The target is a DUF2188 domain-containing protein from Rhizobiaceae.

Target sequence: MPNFNYKRAAGIYSGKTTFRSASAPRYRRFETAAEAVQFAVEELSGATQRGCVLEMDELRLNHTQIVELYESAAFPLARRER

Starting nanobody, numbered sequentially along the chain: QVQLVESGGGLVQAGGSLRLSCAASGFTFNLNGMAWYRQAPGKQRELVAAIFRIGLIVYADFVKGRFTISRGNAKNTVYLQMNSLSVEDTAVYYCATRLRLPSGRSEDYWGQGTQVTVSS

Folding the sequences together gives this model.
Amino acid sequence: MPNFNYKRAAGIYSGKTTFRSASAPRYRRFETAAEAVQFAVEELSGATQRGCVLEMDELRLNHTQIVELYESAAFPLARRER
Amino acid sequence: QVQLVESGGGLVQAGGSLRLSCAASGFTFNLNGMAWYRQAPGKQRELVAAIFRIGLIVYADFVKGRFTISRGNAKNTVYLQMNSLSVEDTAVYYCATRLRLPSGRSEDYWGQGTQVTVSS
Repeated sequence: MPNFNYKRAAGIYSGKTTFRSASAPRYRRFETAAEAVQFAVEELSGATQRGCVLEMDELRLNHTQIVELYESAAFPLARRER
Repeated sequence: QVQLVESGGGLVQAGGSLRLSCAASGFTFNLNGMAWYRQAPGKQRELVAAIFRIGLIVYADFVKGRFTISRGNAKNTVYLQMNSLSVEDTAVYYCATRLRLPSGRSEDYWGQGTQVTVSS
């Protein structure tokens, strides 16, 4: 299966998902997948967070997988309190 | 209660192979990811490889296809097969896991380490 790499560039698709949302789905590129994972867990919240997708080359990772990467002993960044 | 015990280290000549094992207990092994780290004298501990419950695998760039992480859920053991070893691979190798506690807090747990020494 494809290998994940915390140091490779990755993006986050953060879906707006409510019928009241005025904005289109957002995409934000990060220089490292570790930063993307951290952003998704520490900066997003609610339905936006639960609906986001990490994209890295051919990989698409859902919220549950993103949380697993964040809560791993392998996670390379200092976690911030929220 | 959580215990991680590494074994399989030793002295090997450059170009050789070793297989490390990490026996785990005190948590639900098959529901949690496992990682291997290493630390050489005077250097910071660095990730070598990780394996996640969904089969996703991470390798550090320096591994360059030489190492393979795997797990045996029936034996509560994670493995690191190390091939084509060089002097730069000399280090203490640790296995680790991060567990979410009932309080909602997450903590890292580390084994005692196993020494790998590669001679030229």

All structures and binding changes described here are computed predictions, not measurements.

The first trial changes binder leucine 56 to phenylalanine, valine 58 to isoleucine and arginine 98 to proline, and predicted binding is greatly reduced. In the starting design, CDR2 residues Leu56 and Val58 rest against target Phe4, while Arg98 in CDR3 forms a salt bridge with target Glu71. Proline cannot make that bridge, but the variant has no reliable modelled complex and no substitution can be singled out.

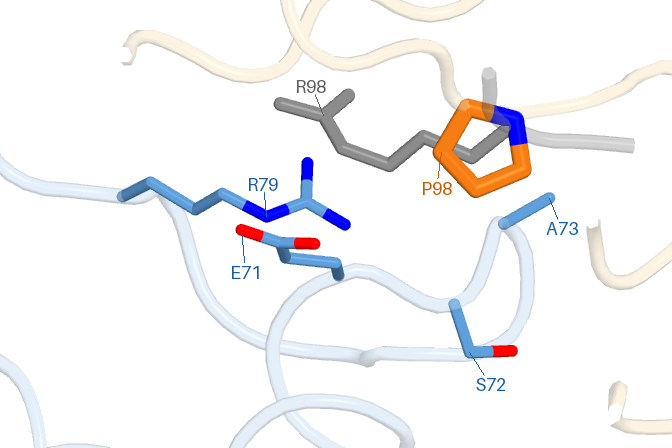
Arginine 98 to proline beside target Glu71, Ser72, Ala73 and Arg79, with the old side chain gray, the new one orange and target residues blue. Here and below, any dashes link polar atoms that lie close in one sampled model; a bond that most other predictions lack is treated as absent in the text.

Trial 2 changes arginine 53 to lysine, leucine 56 to tyrosine and threonine 97 to methionine. Predicted binding is essentially unchanged, so the starting design stays. Lys53 keeps the backbone hydrogen bond to target Glu68, and residue 97 still only grazes target Ala73. Tyr56 retains target Phe4 and trades Leu69 for Pro2, Leu59 and Leu61. A new backbone bond to target Pro2 may offset a lost hydrogen bond to target Asn5.

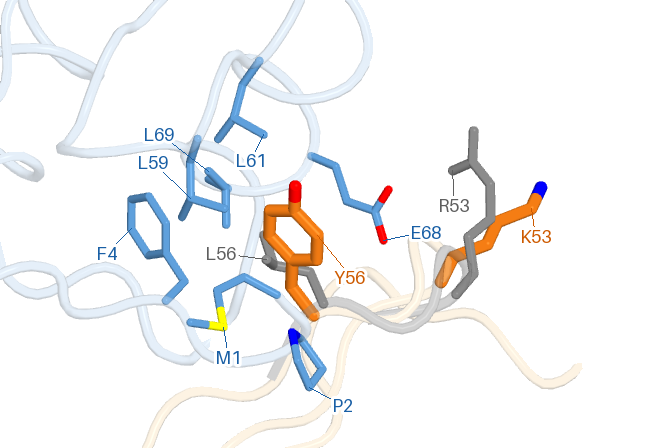
Leucine 56 to tyrosine and arginine 53 to lysine, with target Pro2, Phe4, Leu59, Leu61, Glu68 and Leu69.

In trial 3, serine 106 to valine in CDR3 has a strongly negative predicted effect. Serine hydrogen-bonds to target Glu71, and valine has no hydroxyl to offer that carboxylate. This may explain the loss, although the variant's placement is uncertain.

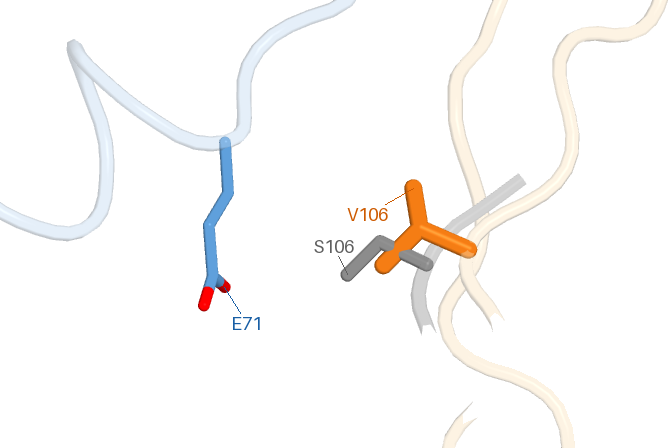
Serine 106 to valine beside target Glu71.

Trial 4 combines leucine 56 to arginine, threonine 97 to isoleucine and arginine 98 to glycine, and comes out far behind in the prediction. No dependable complex emerges. Glycine removes the side chain lying along target Glu71, Ser72 and Ala73, while Arg56 puts a charge where leucine met the nonpolar target residues Phe4 and Leu69. Either could contribute.

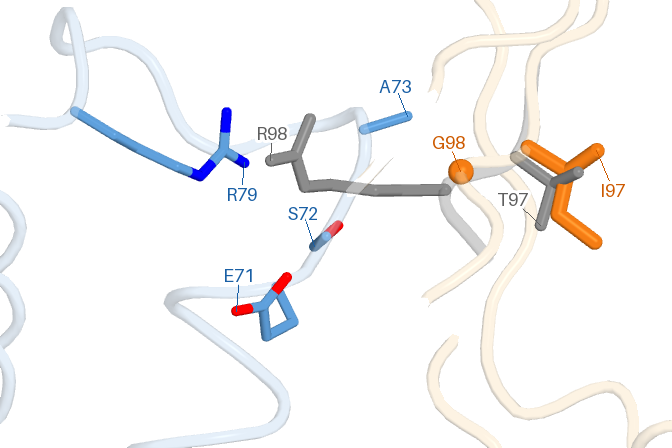
Arginine 98 to glycine and threonine 97 to isoleucine, overlaid on the earlier pose with target Glu71, Ser72, Ala73 and Arg79.

With leucine 56 to isoleucine, arginine 98 to lysine and aspartate 108 to glutamate, trial 5 is predicted to bind much worse. Every charge is preserved, and Asp108 only skims target Ala73 beforehand. Side-chain shape may therefore matter, but the variant cannot be placed reliably and the cause is unresolved.

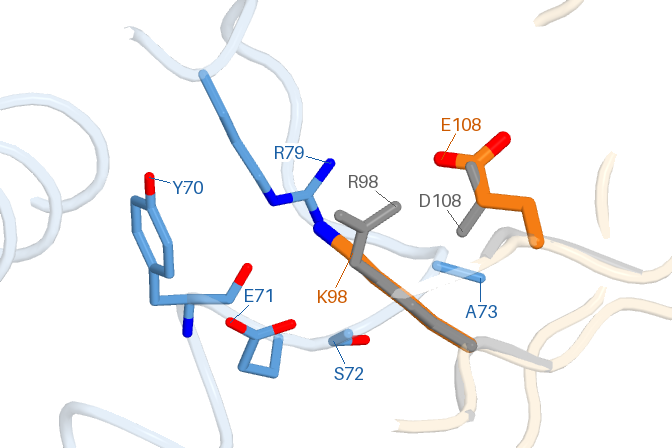
Arginine 98 to lysine and aspartate 108 to glutamate, overlaid on the earlier pose with target Tyr70 through Ala73 and Arg79.

Trial 6 changes phenylalanine 52 to arginine, arginine 98 to valine and aspartate 108 to isoleucine. Predicted binding falls sharply, with no well-defined complex. The binder gives up both the ring lying against target Glu68, Leu69 and Ser72 and the Arg98 bridge to target Glu71, and these effects cannot be separated.

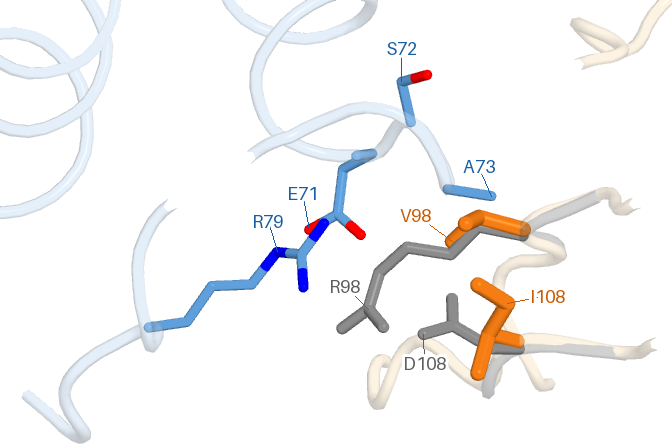
Arginine 98 to valine and aspartate 108 to isoleucine, overlaid on the earlier pose with target Glu71, Ser72, Ala73 and Arg79.

Trial 7 changes phenylalanine 52 to methionine in CDR2, and predicted binding is improved. Methionine meets the same target residues, Glu68, Leu69 and Ser72, so its flexibility may help by letting neighbours settle. Binder Leu47 now reaches target Tyr6, binder Tyr59 pairs its backbone with target Phe4, and binder Arg53 exchanges its backbone bond to target Glu68 for a salt bridge. Some packing against target Gln65 and Ala73 is lost. This becomes the best design so far.

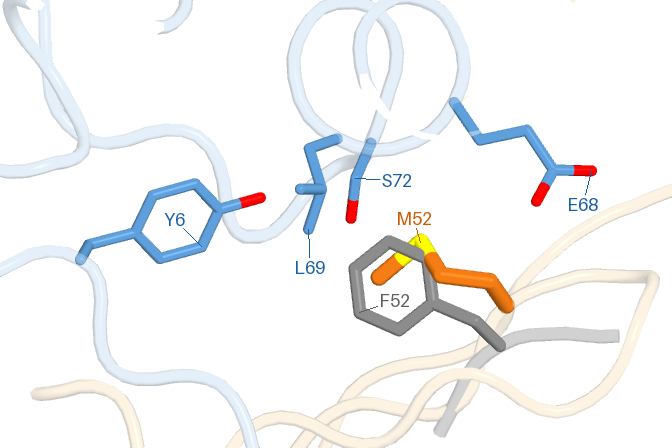
Phenylalanine 52 to methionine among target Tyr6, Glu68, Leu69 and Ser72.

On this Met52 design, trial 8 changes isoleucine 57 to threonine, and the predicted effect is strongly negative. Residue 57 keeps its backbone bond to target Phe4, but binder Tyr59 loses its own. Framework residues Tyr37 and Leu47 also lose contact with target Ala74 and Tyr6, respectively. Gains at target Gln65 and Glu68 suggest that the smaller, polar side chain shifts how the binder sits.

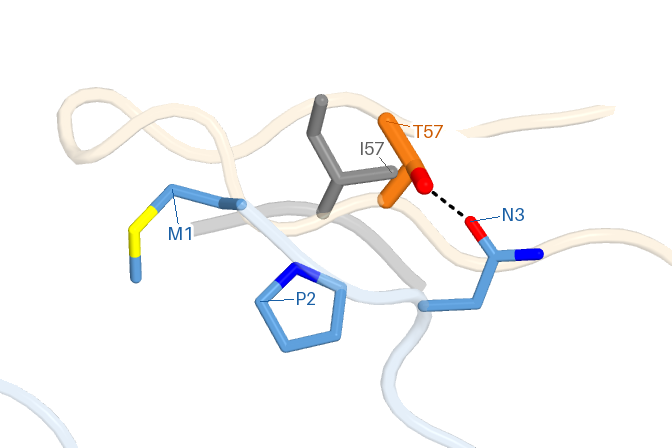
Isoleucine 57 to threonine near target Met1, Pro2 and Asn3.

Trial 9 combines arginine 53 to serine, isoleucine 57 to threonine and serine 106 to phenylalanine, and is predicted to bind far worse. Ser53 replaces the salt bridge to target Glu68 with hydrogen bonding, Thr57 adds a backbone bond to target Pro2, and Phe106 leans on target Glu71. The framework contacts with target Ala74 and Tyr6 again disappear, and the new contacts apparently do not compensate.

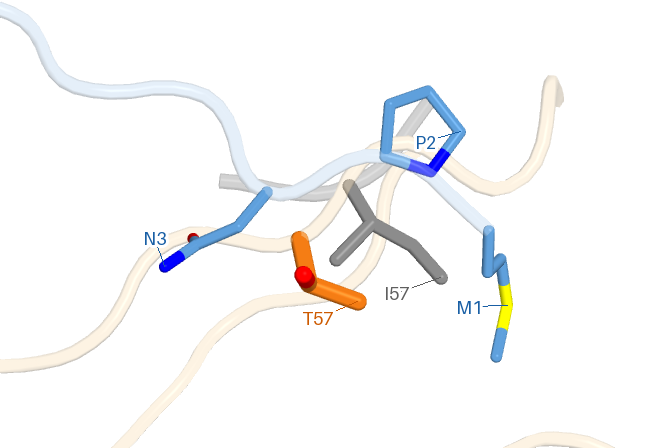
The isoleucine 57 to threonine substitution, with target Met1, Pro2 and Asn3.

Valine 58 to tryptophan, in trial 10, greatly reduces predicted binding. Valine fits against target Phe4 and Tyr6, whereas the indole leaves Phe4 to span Tyr6 and Ala74. Binder Tyr37 loses its hydrogen bond to the target Ala73 backbone and its contact with Ala74, and binder Leu47 leaves target Tyr6. The bulky ring probably displaces these framework residues.

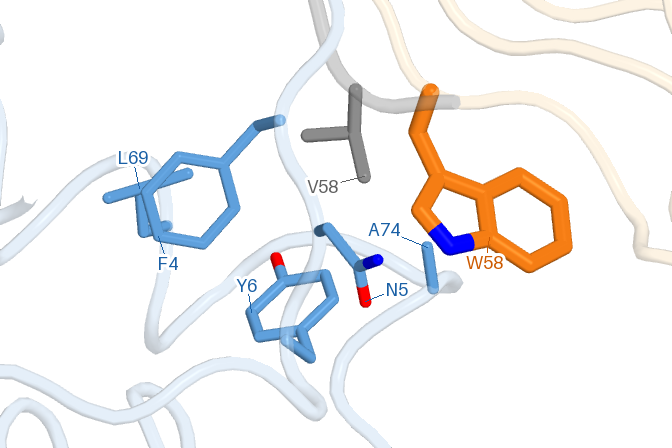
Valine 58 to tryptophan among target Phe4, Asn5, Tyr6, Leu69 and Ala74.

Trial 11 changes alanine 50 to asparagine, alanine 96 to threonine and serine 106 to aspartate, and falls far behind in the prediction. Beforehand, these residues lie just at the edge of target Ala74, Ala73 and Glu71, respectively. Crowding, or repulsion between Asp106 and target Glu71, is plausible, but no trustworthy complex is available to show either.

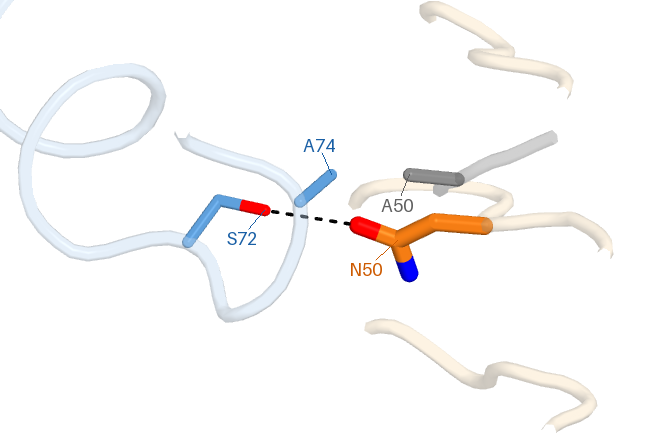
Alanine 50 to asparagine near target Ser72 and Ala74.

Trial 12 changes only alanine 50 to serine, with a large negative predicted effect. The residue's faint contact moves from target Ala74 to Ser72. Binder Met52 loses target Ser72, and binder Tyr37 and Leu47 lose target Ala74 and Tyr6, respectively, despite gains elsewhere in CDR2. Even an added hydroxyl seems to disturb this largely nonpolar patch.

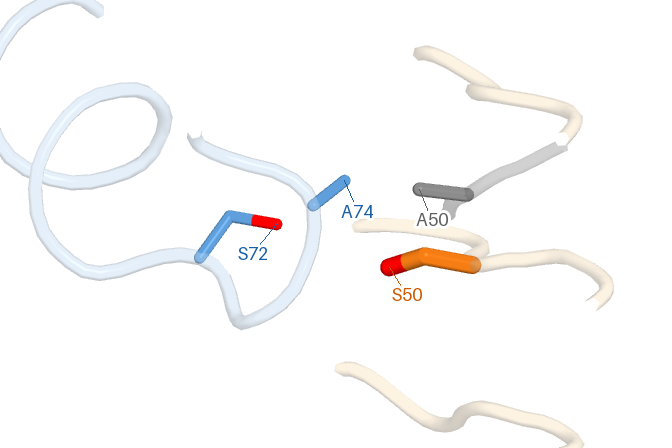
Alanine 50 to serine near target Ser72 and Ala74.

In trial 13, serine 106 to glutamine leaves predicted binding much reduced. Like serine in the best design so far, glutamine only brushes target Glu71, but binder Arg98 loses its salt bridge to that residue. The longer side chain may act by unsettling this charge pair.

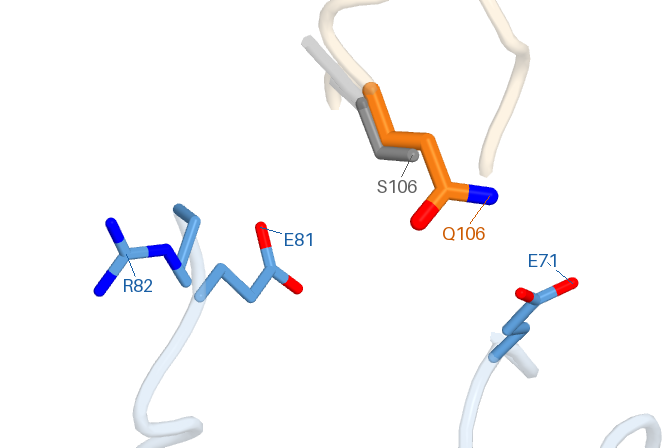
Serine 106 to glutamine with target Glu71, Glu81 and Arg82.

Trial 14, serine 106 to leucine, is predicted to bind worse. Leucine makes fuller contact with target Glu71 and reaches Arg79, but CDR2 loses its salt bridge and packing with target Glu68, along with the Tyr59 backbone bond to target Phe4. The local gain appears to cost fit across the interface.

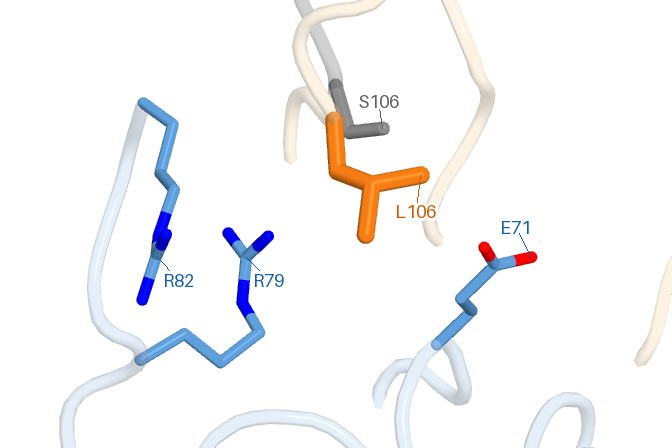
Serine 106 to leucine with target Glu71, Arg79 and Arg82.

Trial 15 changes arginine 53 to methionine, isoleucine 54 to histidine and isoleucine 57 to leucine, and comes out ahead in the prediction. Met53 gives up the salt bridge to target Glu68, while His54 keeps isoleucine's contact with that glutamate and adds a hydrogen bond. Leu57 preserves the backbone bond to target Phe4. Histidine's polar ring plausibly suits the carboxylate, but no substitution is tested alone. All three are carried forward.

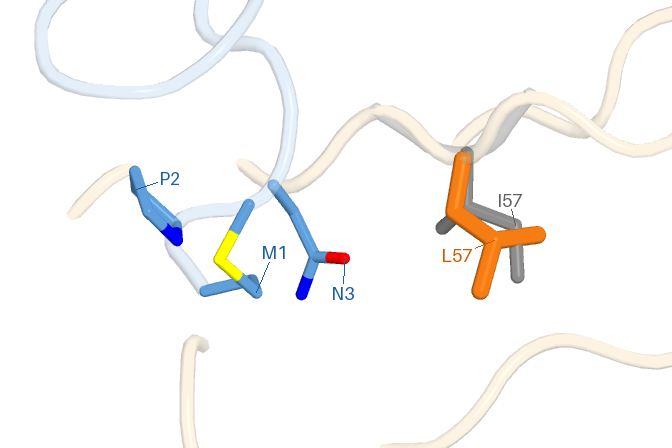
Isoleucine 57 to leucine near target Met1, Pro2 and Asn3.

Trial 16 changes the new leucine 57 to threonine, and predicted binding is reduced. The backbone bond to target Phe4 gives way to marginal contact with Asn3 and Phe4, and binder Arg98 disengages from target Glu71. As in trial 8, a larger nonpolar side chain here seems to help keep the binder aligned.

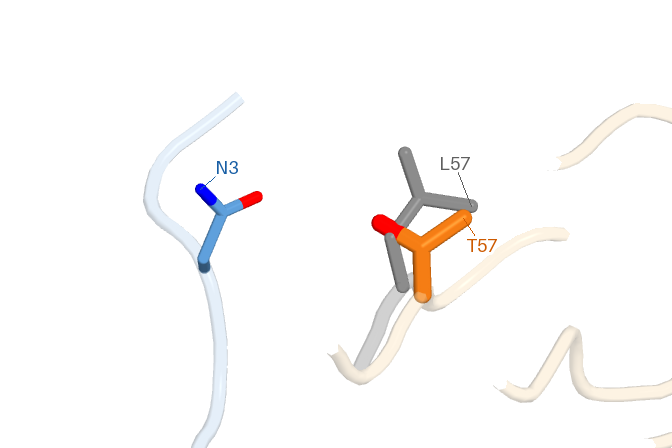
Leucine 57 to threonine beside target Asn3.

The best design overall comes from trial 15 and carries Met52, Met53, His54 and Leu57. Its interface is modelled with confidence, and it is predicted to bind far better than the starting nanobody.

Final sequence: QVQLVESGGGLVQAGGSLRLSCAASGFTFNLNGMAWYRQAPGKQRELVAAIMMHGLLVYADFVKGRFTISRGNAKNTVYLQMNSLSVEDTAVYYCATRLRLPSGRSEDYWGQGTQVTVSS

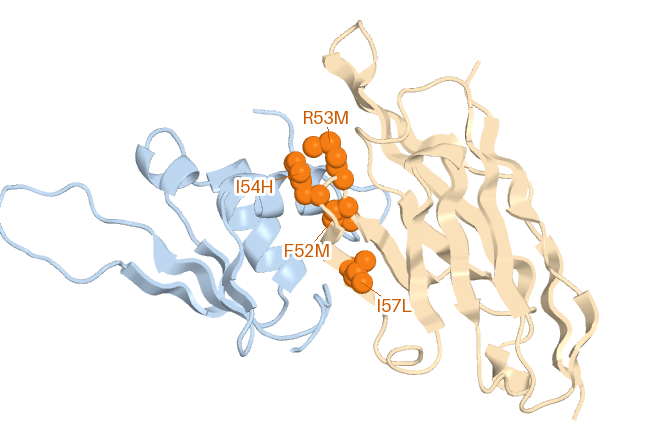
The final complex, with the target pale blue, the binder pale orange and side chains that differ from the start as orange spheres.

The predictions favor a binder whose CDR2 pairs with the target Phe4 backbone through residues 57 and 59, with leucine or isoleucine at 57. Moderately sized nonpolar side chains, binder Met52, Leu56 and Val58, cover target Phe4, Tyr6, Leu61 and Leu69, and a polar partner such as binder His54 meets target Glu68. In the framework, Tyr37 and Leu47 hold target Ala73, Ala74 and Tyr6, while Asp61 hydrogen-bonds to target Asn5. In CDR3, Arg98 and Arg100 form salt bridges with target Glu71, although neither is varied alone.

The predictions also favor keeping binder Ala50 and Ser106 small. They disfavor threonine at 57, tryptophan at 58, and substitutions that add local contacts at the expense of the framework packing, the backbone pairing or the salt bridges to target Glu71.